Side-chain replacements in a minibinder against YafP

The target was the putative N-acetyltransferase YafP from Roseobacteraceae.

Target sequence: MPIEIRPLTPEDAETAAEIFFDAVHYGTADVYSLEQRTAWAGRVVNPNGWLRKFENTSGFAADIDDSMVGFMTLDAAGYIDLAFVKAELSGRGIGKLLYRQIEARAKAENLPRLTSEASTKAKPFFMRMGWQVDKEQAVTKNGISLTNFKMSKQLDAICRSASSRTTAKQRG

Starting binder sequence: QKELKLSKEEADRAFIPFNYLYDLYKKEYKRRGKKFDEDEFFDFFFYLLKGTPYEEAFKEFKEEFKENRQQ

The two are predicted to dock like this:
Amino acid sequence: MPIEIRPLTPEDAETAAEIFFDAVHYGTADVYSLEQRTAWAGRVVNPNGWLRKFENTSGFAADIDDSMVGFMTLDAAGYIDLAFVKAELSGRGIGKLLYRQIEARAKAENLPRLTSEASTKAKPFFMRMGWQVDKEQAVTKNGISLTNFKMSKQLDAICRSASSRTTAKQRG
Amino acid sequence: QKELKLSKEEADRAFIPFNYLYDLYKKEYKRRGKKFDEDEFFDFFFYLLKGTPYEEAFKEFKEEFKENRQQ
């Protein structure tokens, strides 16, 4: 089953809401209680407001057999607001493929760093992509506390190997 | 007469999967070129849940479902 990466479009909004709902309820069950997952994603898929989430961000979708199965967003400040893959397809490298496109876009736009507020489930993924945890925090959603993590990655906008004439210097 | 009351957790556990059933049926009808009738879909589940502890909870869920899925 080939995975195809493409730009997100406004037409993806309803499916994105469905993937978000799926990923939270079935993809985070090992780290969040039913009460926590329901406070986060609700008990009914809610497409309202998803078009607005896409208006001022760039993003990529992952398709299998012409159906979106995951997506990831990047705003102009380098913030990744949304990063979700259908739970049943977790662990197949879809998140990594999406992230590579996000990071390539961020570097092409000369963003100095990337940031996100990662769920307890997403934290290991971002760590594997070279991110660091800046702060553990509790967020309240509908009166229910969930732990998430402020995370970041510095992007090396200019990285040149030492030239033939120049010796690399250590700086203390 | 007894009041049969579901806990919030029991209701959520029962009805969160309904989102999958709805989306699956809607996509399958579209794939086949058929019109998906939401009222008929809900009426079928009301028929199945009639007289069970889930009947009233499903009425509340349906109202929330329609509110969220109607812009």

All structures and outcomes described here were predicted by computer, and none was measured.

The first design, R13Q/N19Q/Y20R, outperformed the starting binder in silico and became the incumbent. All three replacements lay in the binder's first helix. Tyr20 had made no stable contact, whereas Arg20 formed a salt bridge with target Asp22 and lay against target Tyr26. Gln13 kept the contact with target Leu34, while Gln19 touched target Val45 but lost Asn19's backbone hydrogen bonds. The new charge pair plausibly outweighed that loss.

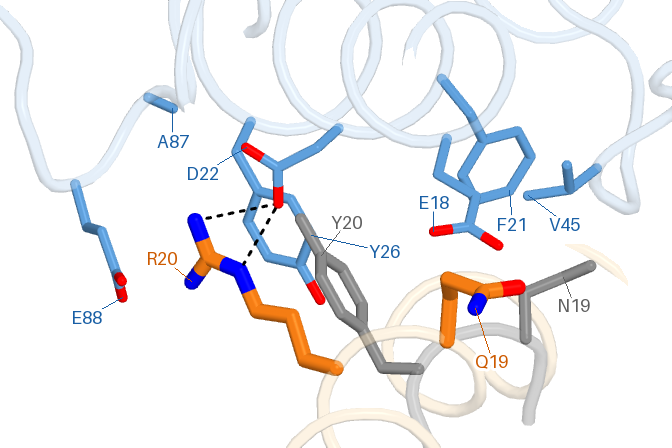
N19Q and Y20R near target Phe21, Asp22, Tyr26 and Val45, with old side chains in gray, new ones in orange and target residues in blue. Each close-up shows one of several predicted models, with close polar atoms joined by dashes; only those that persist from model to model count as bonds in the text.

With D23V/Y29Q/R69Y, the binder outperformed the incumbent by a wide margin in silico, and these replacements were kept. Binder Asp23 had sat close to target Glu18, and valine exchanged that repulsion for packing. In the third helix, Tyr69 gave up arginine's salt bridges to target Glu14 and Glu18, but rested against Glu14, Val45 and Pro47 and hydrogen-bonded to Glu18. Position 29 stayed off the interface. Charge relief and aromatic packing may both have contributed.

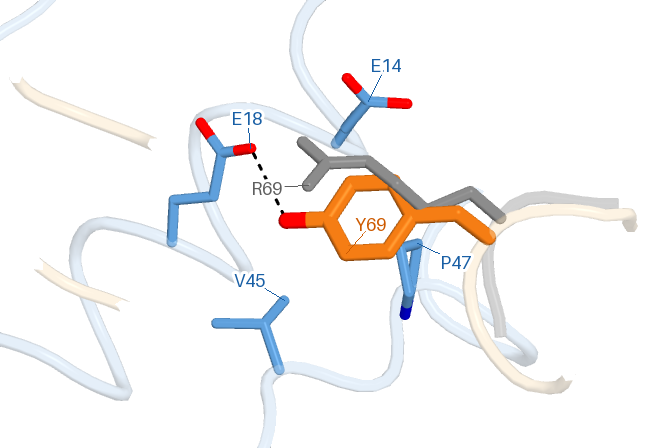
R69Y beside target Glu14, Glu18, Val45 and Pro47.

I16Y/F65V/Y69I underperformed heavily in silico and was discarded. Binder Ile69 only grazed target Asn48, losing the tyrosine's packing and hydrogen bond. Binder Tyr16 added hydrogen bonds to target His25 and Thr38, and Val65 settled against target Val44, but these gains evidently did not compensate.

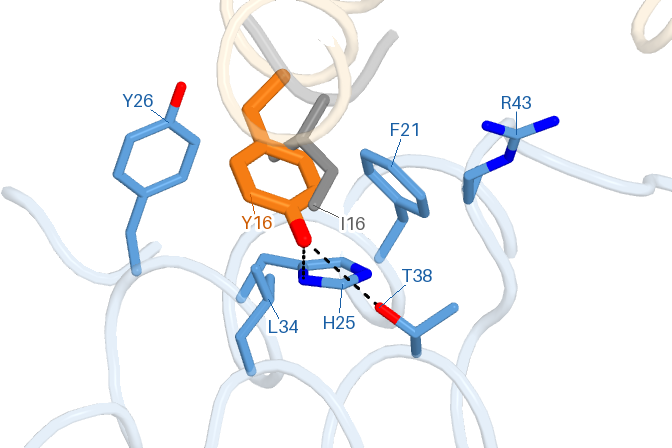
I16Y among target Phe21, His25, Tyr26, Leu34 and Thr38.

The incumbent also stood after I16L/K26H/F61L, which underperformed it in silico. Binder Leu16 still met target Phe21, His25 and Tyr26, and Leu61 still met target Val44. The clearer loss was at binder position 26, where the shorter, mostly neutral histidine could not maintain lysine's salt bridges to target Glu14 and Glu18.

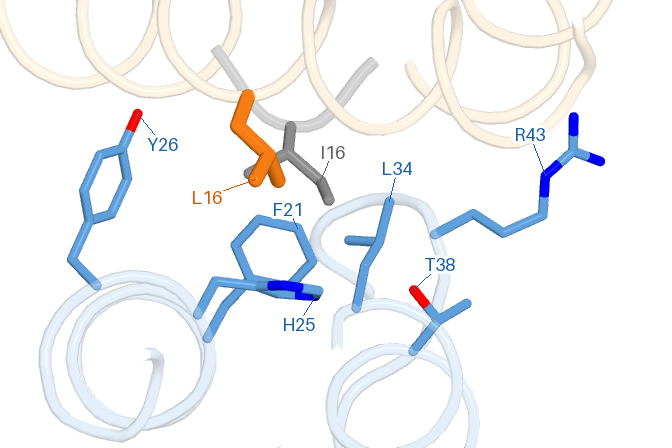
I16L beside target Phe21, His25 and Tyr26.

D12V/F15V/Q19E, all in the first helix, underperformed severely in silico and was dropped. Val12 forfeited a salt bridge to target Arg43, and Val15 no longer reached target Val44. Glu19 placed a negative charge near target Glu18 and lacked the hydrogen bond that Gln19 made to the Val45 backbone in the incumbent. Any of these could have been costly.

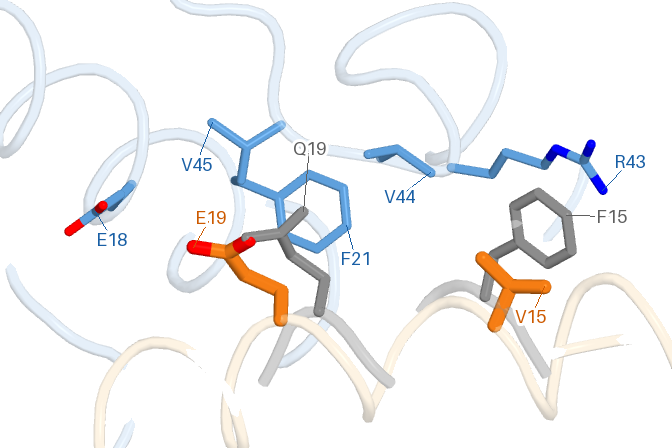
Q19E and F15V near target Glu18, Phe21, Arg43, Val44 and Val45.

The next design, Y25F/K27L/F44L, outperformed the incumbent in silico and replaced it. Binder Lys27, in the first helix, had stood near the like-charged target Lys86, whereas leucine merely brushed Lys86 and Ser67. Removing that repulsion may have helped, although binder positions 25 and 44, which made no lasting target contact, could have acted through the fold.

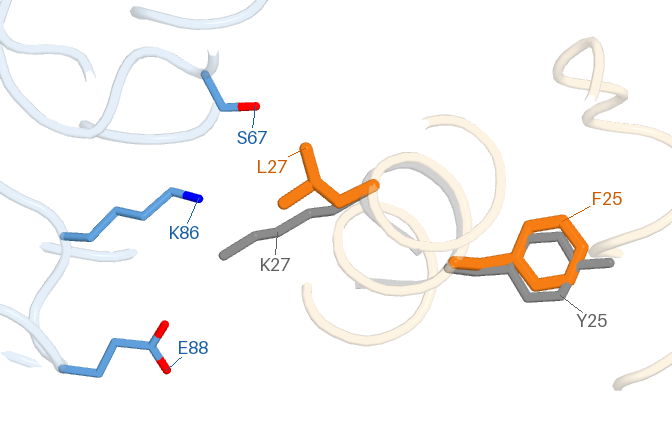
K27L and Y25F with target Ser67, Lys86 and Glu88.

L24Q/E56K/Q70S underperformed the incumbent markedly in silico and was rejected. None of these binder positions held a stable target contact before or after, so direct contacts did not explain the result. Elsewhere, binder Lys30 lost its hydrogen bonds to target Asp66 and Ser67, and binder Phe15 left target Val44, perhaps reflecting a shift of the first helix.

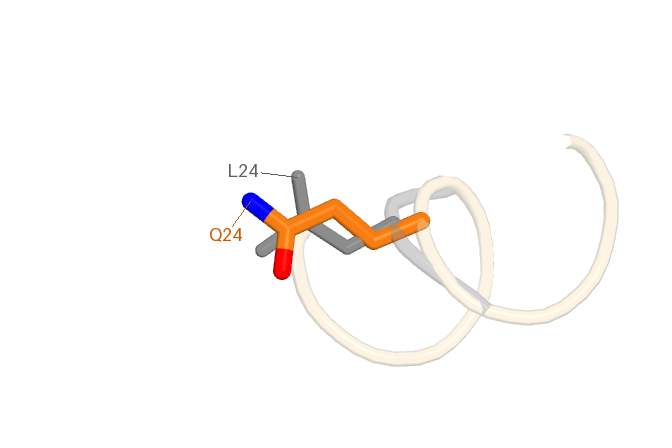
L24Q, with no target residue close enough to be drawn.

F15D/I16T/Q71Y likewise underperformed by a large margin in silico and was not retained. No reliable bound arrangement was predicted, so its contacts could not be assessed. In the incumbent, Phe15 had covered target Arg43 and Val44, Ile16 had met target Phe21, His25 and Tyr26, and the terminal Gln71 had touched target Asn48. Smaller, polar residues at 15 and 16 probably removed important hydrophobic packing.

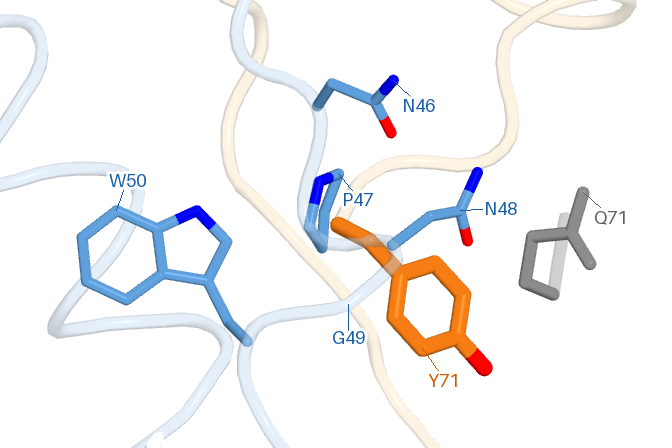
Q71Y laid onto the earlier design's pose, near target Asn46, Pro47 and Asn48.

In silico, K30A/N68D/Y69W greatly underperformed the incumbent, which remained in place. Binder Ala30 could not reproduce lysine's hydrogen bonds to target Ser67 and the Asp66 backbone. Binder Asp68, lacking a side-chain donor, lost the bond to the target's Val45 backbone. Trp69 preserved the tyrosine's packing but not its bond to target Glu18. The lost polar contacts may have mattered collectively.

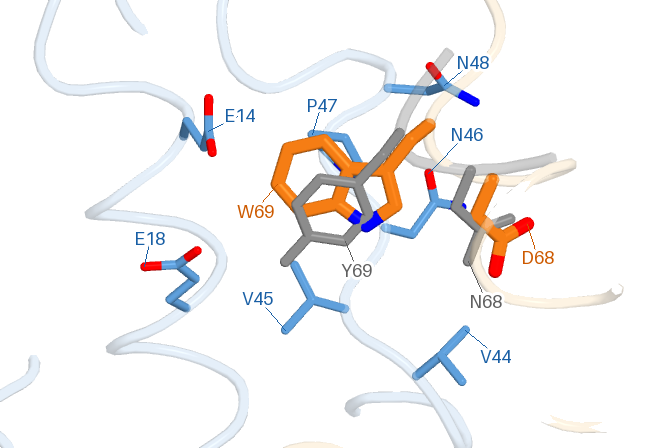
N68D and Y69W beside target Glu14, Glu18, Val45, Asn46 and Pro47.

L21K/F45M/Q70S roughly matched the incumbent in silico and was not adopted. These positions, in the binder's first helix, second helix and tail respectively, made no persistent target contact in either form, consistent with the unchanged outcome.

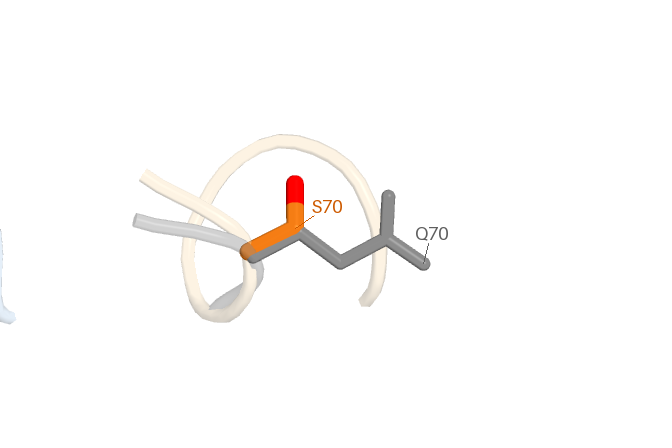
Q70S, with no target residue near enough to be shown.

P17D/F45M/Q70S outperformed the incumbent in silico and was carried forward. Binder Pro17 had scarcely touched target Tyr26, whereas Asp17 hydrogen-bonded to it, and neighbouring Ile16 gained a backbone hydrogen bond to the same residue. Removing proline may also have regularized the first helix. Because the other two replacements had appeared in the preceding, neutral design, P17D was the likeliest cause, although it was not tested alone.

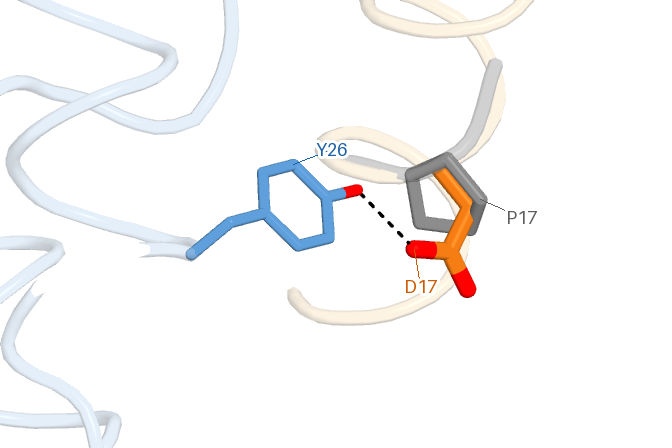
P17D beside target Tyr26.

I16L/Q19M/V23H underperformed sharply in silico and was set aside. Binder Met19 still lay against target Phe21 and Val45 but could not donate glutamine's hydrogen bond to the Val45 backbone. Leu16 lost its packing against target Tyr26, and binder Asp17 lost its bond there. His23 still touched target Glu18, but binder Lys26 no longer paired with that glutamate. The first helix appeared less well seated.

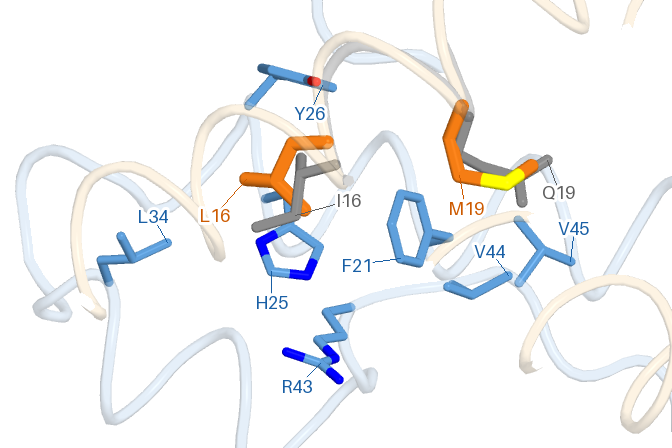
I16L and Q19M near target Phe21, His25, Tyr26, Val44 and Val45.

The design F15Y/K26R/N68A underperformed in silico, leaving the incumbent unchanged. Binder Tyr15 and Arg26 preserved their predecessors' contacts. Ala68, however, only skimmed the target loop from Val44 to Pro47, where asparagine had packed and hydrogen-bonded to Val45 and Asn48. This was the most visible explanation for the decline.

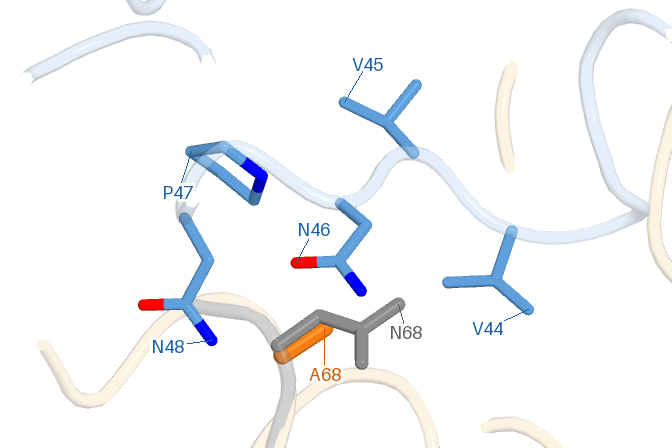
N68A beside the target loop from Val44 to Asn48.

E9S/F15L/E64D also underperformed in silico and was abandoned. Binder Ser9 hardly reached target Leu34, against which the longer glutamate had rested. Leu15 and Asp64 both kept their contacts with target Arg43 and Val44, including the salt bridge from position 64. Smaller side chains may have fitted less snugly, but the contacts explained little.

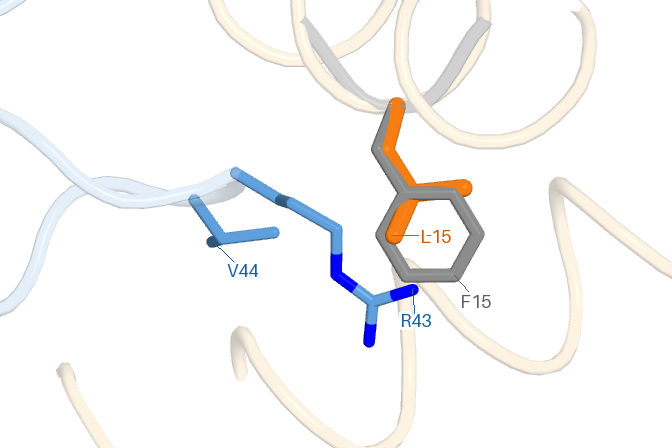
F15L beside target Arg43 and Val44.

E3N/Q13R/Y69H performed on a par with the incumbent in silico and did not displace it. Binder Asn3 lay away from the target, and Arg13 gained contact with target Leu34 while approaching the like-charged Arg37. His69 retained only target Pro47, losing tyrosine's other packing and its bond to Glu18. Either those contacts were dispensable or another replacement offset their loss.

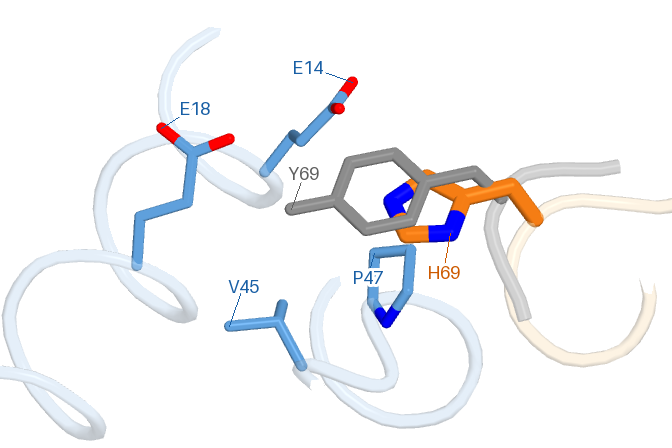
Y69H near target Glu14, Glu18, Val45 and Pro47.

I16M/K30M/E64A underperformed the incumbent substantially in silico and was discarded. Binder Met16 kept most of isoleucine's contacts, but Met30 lost the hydrogen bonds to target Asp66 and Ser67, and Ala64 lost the salt bridge to target Arg43. Removing polar anchors from both interface helices probably contributed.

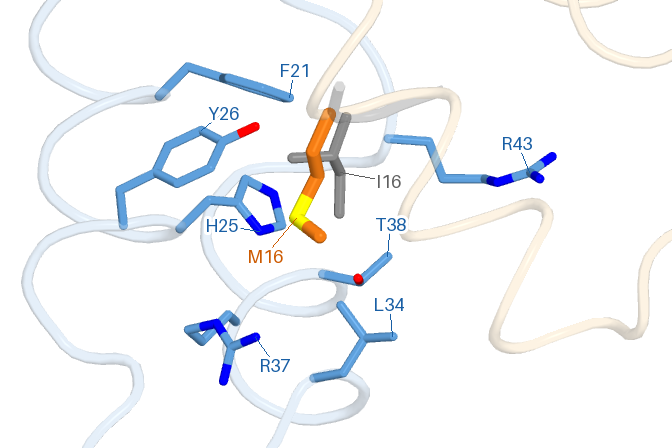
I16M among target Phe21, His25, Tyr26, Leu34 and Arg43.

The best design overall combined R13Q/N19Q/Y20R, D23V/Y29Q/R69Y, Y25F/K27L/F44L and P17D/F45M/Q70S. It far outperformed the starting binder in silico, and its interface was predicted with confidence.

Final binder sequence: QKELKLSKEEADQAFIDFQRLYVLFKLEQKRRGKKFDEDEFFDLMFYLLKGTPYEEAFKEFKEEFKENYSQ

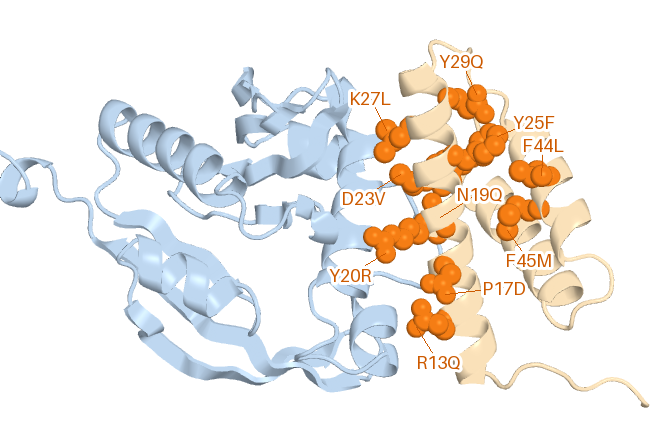
The final complex, with the target in pale blue, the binder in pale orange and side chains differing from the start as orange spheres.

Because replacements were made in groups, preferences at single positions remained inferences. The predictions favored a hydrophobic centre on the binder's first helix, with Phe15 against target Arg43 and Val44 and Ile16 against target Phe21, His25 and Tyr26. Every design that altered either residue underperformed, even with conservative replacements. Around this centre they favored complementary charges, with binder Asp12 and Glu64 facing target Arg43, Arg20 facing Asp22, and Lys26 facing Glu14 and Glu18.

The predictions also favored hydrogen bonds from binder Asp17 to target Tyr26, from the amides of Gln19 and Asn68 to the Val45 backbone, and from Lys30 to Asp66 and Ser67. At binder position 69 they favored tyrosine against target Pro47, with histidine apparently tolerated. They argued against acidic residues at binder positions 19 and 23 near target Glu18, lysine at 27 near target Lys86, proline at 17, and side chains unable to hydrogen-bond at 19, 30 and 68.